# A nanobody against an archaeal B box protein, one swap at a time

The starting design is a 125-residue nanobody, modelled against a B box-type domain-containing protein from a Thermoprotei archaeon. The target sequence may be just one domain of that protein.

Target: MECEICGNSVKVVNVCKICGRVVCSYDFNKSKNICLACEMALCEICGTYLSIGYCKKCERLICEDCSVKVGAEYICRECMRYDHEKR

Starting nanobody: DVQLVESGGGLVQPGGSLRLSCAASGRISRRDFMGWFRQAPGKEREFVVAILRSVIRYDAVSLEGRFTISRDNAKNTVYLQINSLRPEDTAVYYCASQSRDNFLNARNEDYVAYWGQGTLVTVSS

In silico complex, binder last:
């Protein structure tokens, strides 16, 4: 069985709960049961959902639930709250 | 322009531990990751471990138990704790920085944007 991320032959396989990729152990997070590709794309605010883009203010990856769209850009809810408090 | 400076290498006995540090100067993008390679005498340089934010990737599962990578964002520094040192861990350890776009190919040193000068770890028999 070849790992769908690195292509190496592997005896132990893991299946990503988000995307279904079959991957080796070092391309897999056992605590979250997700592959490396999905893990690096998770929202940095909630850690649960895949990101839809970067926050314009802090550059964190953010999901739809943790973001507000302002024009063509996304701003995370934490940066929006900070801006309101500073006004 | 980024400069990476390793420290913490030295001579240790088998079973000992070392903590390597890699201090980055200049601007490292939040989107970039850092990691470690090593080159044993007479061998090619090989990937050890990388960290992108909280996501950690080792070259092999056997390293995960003995090698622990961490980062200190305030100091712009990445650490490599090496425990239960063995003679085969003797190598020059290099800090490396790469674009996150290459994280899935972290083993391939051709994508490394910045290298440190290396720090020598010697494990006596």
């Amino acid at each position: 069985m070849e790992c769908e991320i690195c292509g190496n032959s592997v005896k132990v396989v893991n299946v990503c709960k988000i995307c279904g990729r079959v991957v080796c152990s070092y391309d897999f997070n056992k605590s979250k049961n997700i592959c490396l590709a999905c893990e690096m794309a998770l929202c940095e605010i909630c850690g649960t959902y895949l990101s839809i883009g970067y926050c314009k203010k802090c550059e964190r990856l953010i999901c739809e639930d943790c973001s507000v769209k302002v024009g063509a850009e996304y701003i995370c809810r934490e940066c929006m709250r900070y801006d309101h408090e500073k006004r | 322009d980024v400069q990476l400076v390793e420290s913490g290498g030295g001579l240790v006995q088998p079973g000992g531990s070392l903590r390597l540090s890699c201090a980055a100067s200049g601007r490292i993008s939040r989107r970039d990751f850092m990691g470690w390679f090593r080159q044993a005498p007479g061998k090619e340089r090989e990937f050890v471990v990388a960290i992108l934010r909280s996501v950690i990737r080792y070259d092999a599962v056997s390293l995960e138990g003995r090698f622990t990578i961490s980062r200190d964002n305030a100091k712009n520094t990445v650490y490599l704790q090496i425990n239960s040192l063995r003679p085969e861990d003797t190598a020059v350890y290099y800090c490396a920085s790469q674009s996150r776009d290459n994280f899935l190919n972290a083993r391939n040193e051709d994508y490394v944007a910045y290298w440190g000068q290396g720090t020598l770890v010697t494990v006596s028999s």

Residues are numbered sequentially along each chain, without an antibody numbering scheme. Every structure and effect here is a computed prediction, and none has been confirmed by experiment.

All three of the nanobody's binding loops meet the target. In CDR1, R30 forms a salt bridge with the target's E44, and R31 lies against its Y54. In CDR2, L52 touches the target's M40, R53 pairs with its E44, and V55 rests on its E39. Nearby, R57 lies across the target's Y26 and L36 and forms a salt bridge with its D27.

In CDR3, R100 hydrogen-bonds to the target's Y54 and M40 backbone. F103 and L104 cover the target's helical L36 and M40, with L104 also reaching its I5 and A37, while R107 leans on its Y26. Each mutant is built on the running best and compared with it.

## CDR1 and CDR2

The first mutant is F33→V, at a CDR1 position with no consistent contact with the target. It outperforms the start in silico by a wide margin and becomes the running best. Valine makes no lasting contact either, but the nanobody's R57 switches its salt bridge from the target's D27 to E39. The effect is presumably indirect, with the smaller side chain perhaps letting the loops settle differently.

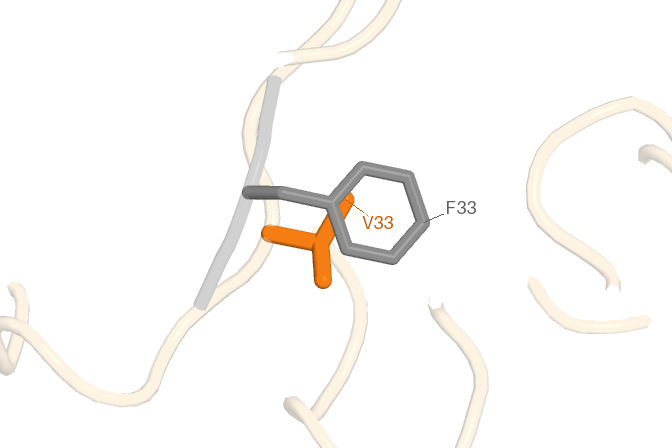
F33→V, with no target residue near enough to draw; in the close-ups, the old side chain is gray, the new one orange and target residues blue. In every panel, a dashed line is a polar contact in that particular model; the text goes by what most predictions agree on, which may be fewer bonds.

L52→D replaces the CDR2 leucine that rests against the target's M40. This swap is predicted to be very harmful, and the model can no longer place the nanobody with confidence. Methionine offers a charged group little in exchange for the water it must shed, so aspartate is probably a poor neighbor for it.

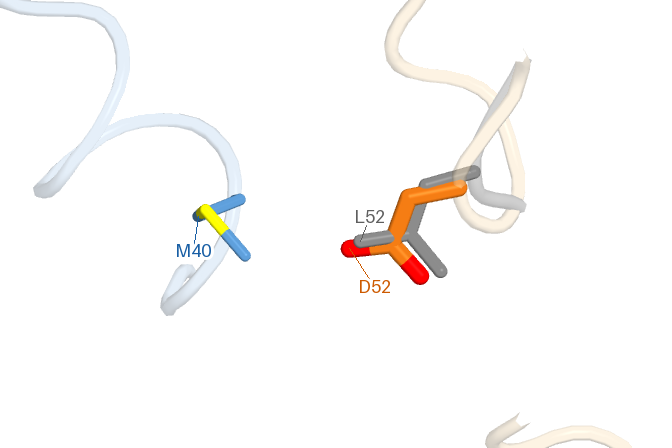
L52→D beside the target's M40.

Next door is R53→H. In the running best, this arginine hydrogen-bonds to the target's M40 backbone, touches its E44 and L61, and forms a salt bridge with E44. The mutant outperforms in silico and takes over as the running best, carrying V33 and H53.

Histidine gives up the salt bridge but keeps the hydrogen bond and both other contacts, and the nanobody's L104 picks up the target's A37 again. A compact ring may do the same job with less flexibility to lose on binding.

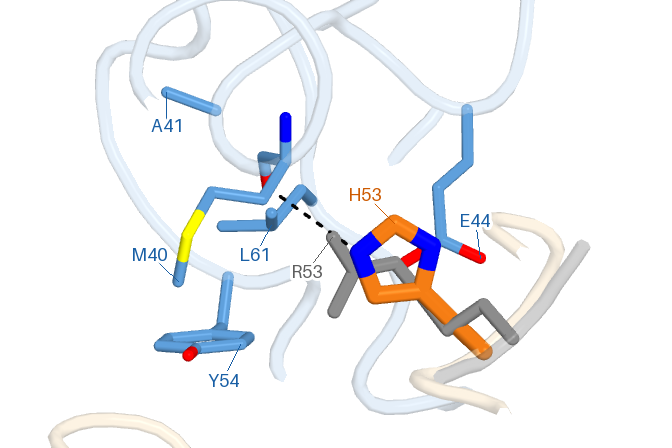
R53→H among the target's M40, A41, E44, Y54 and L61.

R57→I changes a CDR2 arginine that lies along the target's Y26 and L36, hydrogen-bonds to the Y26 backbone and pairs with E39. The mutant underperforms badly in silico. Isoleucine touches the target's L36 and M40 but makes neither polar link.

The rest of the nanobody shifts too: S29, V55 and R100 gain contacts with the target's E59, M40 and Y54 respectively, while H53 loses the target's L61, and F103 and L104 lose its L36. Hydrophobic contact alone seems unable to replace arginine's reach and charge.

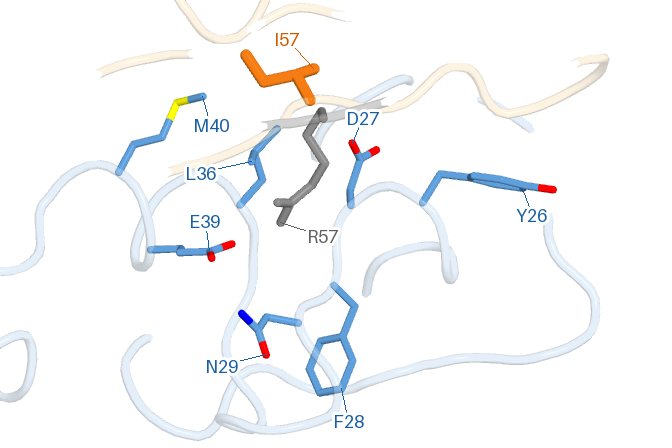
R57→I near the target's Y26, D27, L36, E39 and M40.

R57→P puts a proline in place of the same arginine, the link between the target's Y26 and E39. The prediction is again that the swap is very harmful, and this time no reliable binding arrangement emerges. Proline cannot supply those polar bonds, and its ring may also distort the nanobody's backbone.

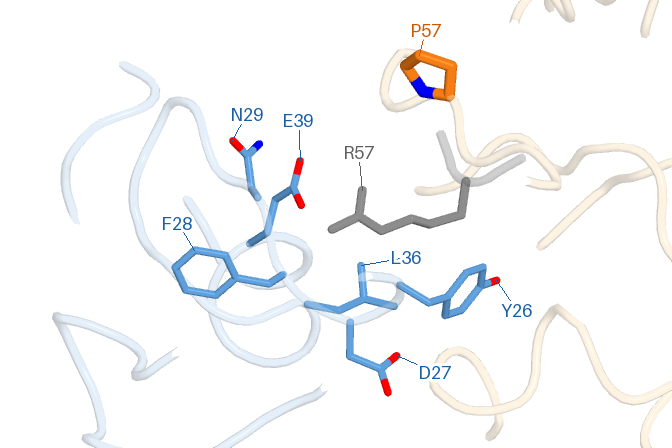
R57→P, laid onto the earlier design's pose, near the target's Y26, D27, L36 and E39.

H53→L exchanges the histidine that bonds to the target's M40 backbone and touches its E44 and L61. In silico, the mutant underperforms by a long way, and its position on the target becomes uncertain. Leucine is similar in size, but its side chain cannot donate a hydrogen bond, which likely matters beside a backbone carbonyl and a glutamate.

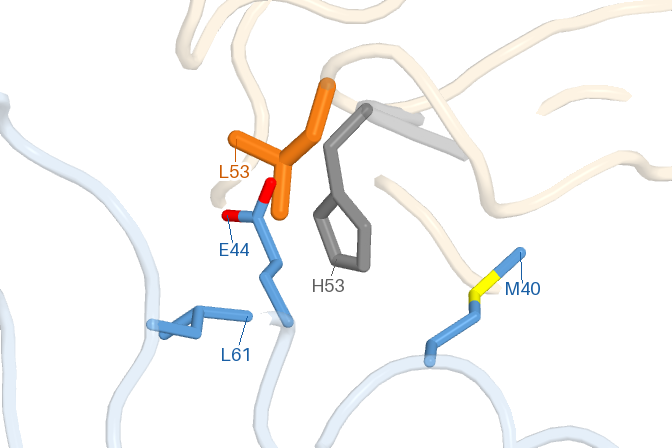
H53→L with the target's M40, E44 and L61.

## CDR3 and the target's helical patch

F103→E alters the CDR3 phenylalanine that covers the target's L36 and M40. It is predicted to be strongly harmful. Glutamate holds on to M40 only, and the nanobody's L104 slips off the target's I5, although V55 gains a contact with M40. The likely problem is that a charge now sits where a nonpolar ring met two nonpolar side chains.

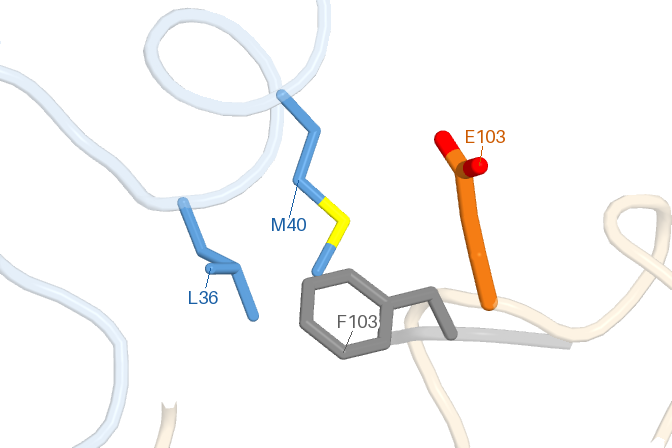
F103→E over the target's L36 and M40.

F103→Y keeps that ring over the target's L36 and M40 and adds a hydroxyl. This mutant also underperforms heavily in silico, leaving the model unsure where the nanobody sits. There may be no room or bonding partner for the hydroxyl, though without a trustworthy structure that remains a guess.

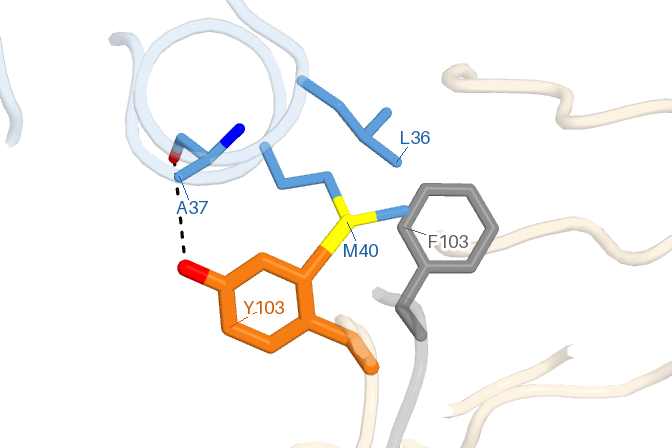
F103→Y with the target's L36, A37 and M40.

L104→Y enlarges the neighboring leucine, which nestles among the target's I5, L36, A37 and M40. The swap is predicted to be harmful, though less so than those at position 103. Tyrosine touches the same four residues, so the contacts alone do not explain the drop. Its larger, flatter side chain may simply fit them less well.

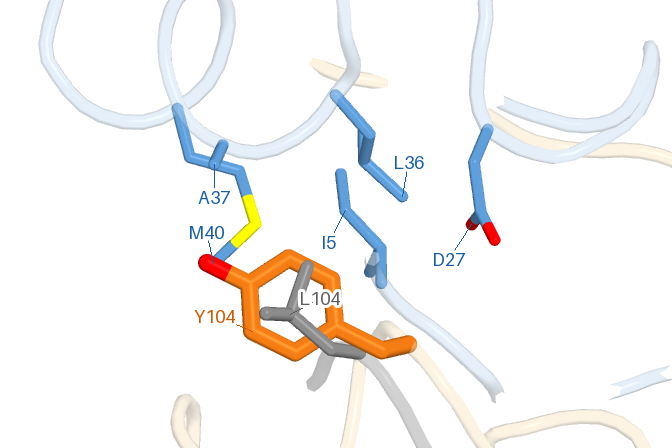
L104→Y among the target's I5, D27, L36, A37 and M40.

## Around the target's E39, M40 and E44

H53→K offers a positive charge where histidine meets the target's E44, L61 and M40 backbone. The mutant underperforms sharply in silico, with no dependable placement on the target. Lysine could in principle pair with E44, so charge alone appears insufficient. Histidine and arginine both carry flat groups that can donate hydrogen bonds, a combination that lysine and leucine lack.

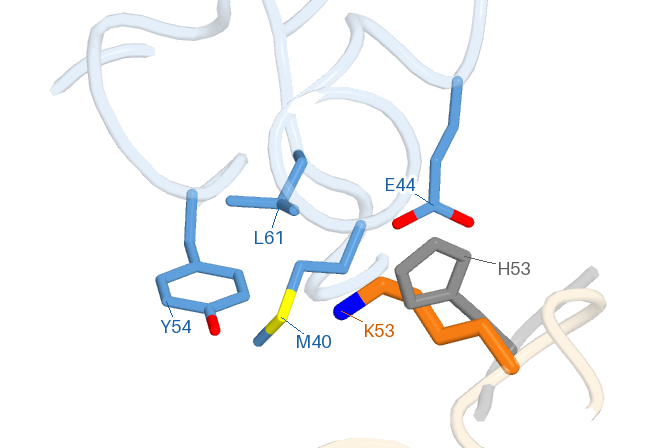
H53→K near the target's M40, E44, Y54 and L61.

With V55→Y, a large aromatic replaces the small CDR2 valine resting on the target's E39. The change is predicted to be very harmful, and the model fails to settle on a complex. Tyrosine may crowd this spot, where E39 also pairs with the nanobody's R57.

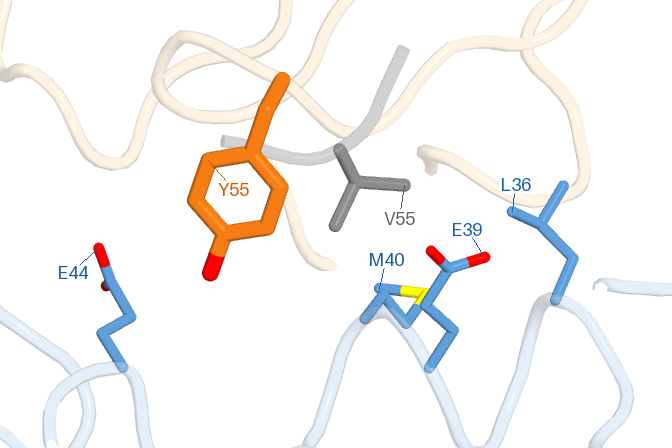
V55→Y near the target's L36, E39, M40 and E44.

F103→H tries a smaller ring in place of the phenylalanine on the target's L36 and M40. It underperforms severely in silico and yields no convincing docked structure. Glutamate, tyrosine and histidine all bring polar atoms to this position, which suggests that the patch prefers a wholly nonpolar partner.

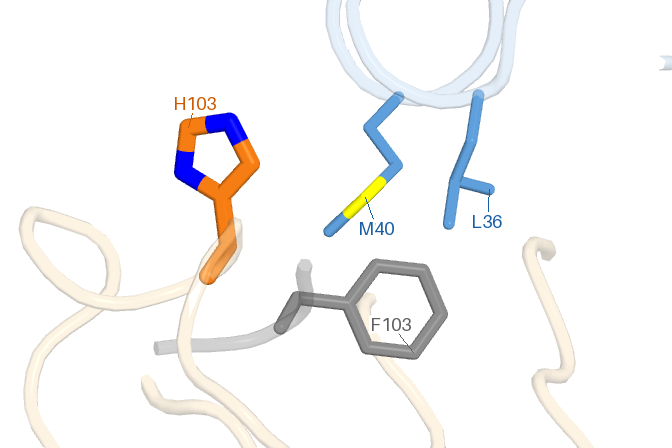
F103→H against the target's L36 and M40.

## CDR3 and the CDR2 arginine

N102→D adds a negative charge in CDR3, at an asparagine that has no regular contact with the target. The swap is predicted to be helpful, and D102 joins V33 and H53 in the running best.

Aspartate does not engage the target either. Elsewhere, the nanobody's R100 now lies against the target's M40, while H53 loses touch with its L61. The new charge might steady CDR3, possibly through the nanobody's own arginines, but the contacts do not establish a cause.

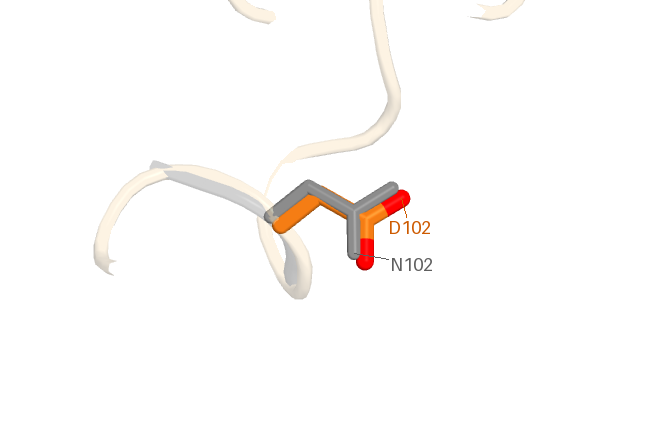
N102→D, with no target residue close enough to be drawn.

R57→S shortens the arginine that spans the target's Y26, L36 and E39 to a small polar side chain. Predicted harm is large. Serine only grazes L36. The nanobody's A60 and L63 move onto the target's Y26, its R107 leaves Y26 to pair with the target's D27, and its R100 no longer lies against M40. Like isoleucine and proline, serine probably lacks the length and charge to tie Y26 and E39 together.

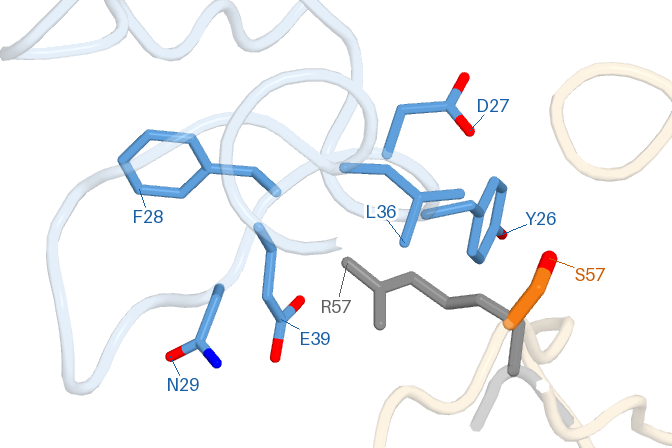
R57→S near the target's Y26, D27, L36 and E39.

L104→I moves a single methyl group on the leucine that contacts the target's I5, L36, A37 and M40. The mutant underperforms greatly in silico. Isoleucine retains only I5, perhaps because branching next to the backbone keeps it from reaching the helix. Together with the tyrosine result, this suggests that shape matters here as well as hydrophobicity.

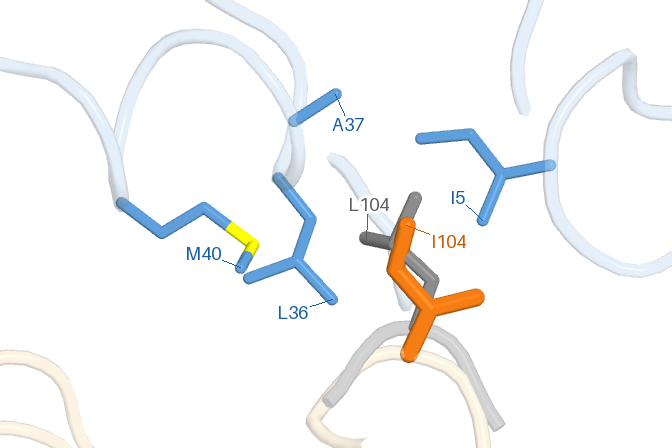
L104→I with the target's I5, L36, A37 and M40.

R100→V removes the CDR3 arginine that lies against the target's M40 and hydrogen-bonds to its backbone. This swap is predicted to be highly harmful. Valine loses the bond and hardly reaches M40, while the nanobody's F103 comes off the target's L36 and L104 comes off M40. New contacts from V55 to the target's M40 and from R107 to its D27 do not compensate. The arginine plausibly anchors CDR3 so that its hydrophobic residues land properly.

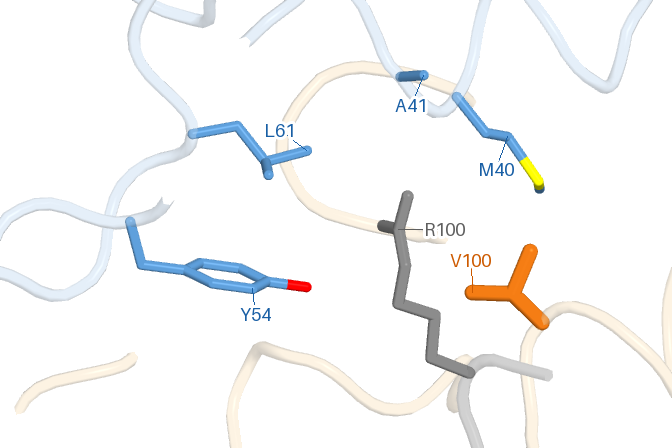
R100→V near the target's M40, A41, Y54 and L61.

## The resulting design

The best design overall is F33→V + R53→H + N102→D. It far outperforms the start in silico, and its interface is predicted with confidence. In this model, the nanobody's R30 and R31 keep their original partners and also reach the target's E59, through a backbone hydrogen bond and a salt bridge respectively. H53 retains only its contact with the target's E44.

Final nanobody: DVQLVESGGGLVQPGGSLRLSCAASGRISRRDVMGWFRQAPGKEREFVVAILHSVIRYDAVSLEGRFTISRDNAKNTVYLQINSLRPEDTAVYYCASQSRDDFLNARNEDYVAYWGQGTLVTVSS

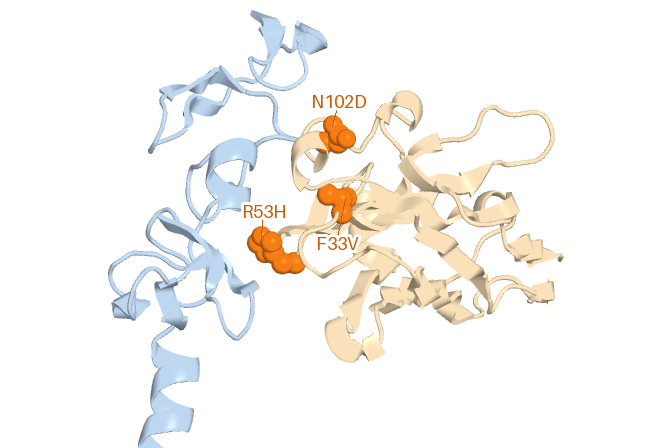
The whole final complex, with the target pale blue, the nanobody pale orange and side chains that differ from the start as orange spheres.

## What this target wants

The predictions favor nonpolar cover for the target's L36 and M40 and the adjoining I5 and A37. On the nanobody, that means leucine at 52, phenylalanine at 103 and leucine at 104. Charged or polar replacements fare poorly there, and even isoleucine does not stand in for leucine at 104.

Around that patch, they favor long hydrogen-bond donors: arginine at 57 for the target's E39 and Y26 backbone, and arginine at 100 for its M40 backbone. Shorter side chains are the thing to avoid at both. Position 53 does best with histidine, ahead of arginine and well ahead of leucine or lysine, and position 55 prefers valine to bulky tyrosine. The nanobody's R30, R31 and R107 also contact the target but are untested.

Finally, the predictions favor valine at 33 and aspartate at 102, neither of which holds a contact with the target. With the central contacts so sensitive to change, the residues that support the loops are promising places to look for predicted gains.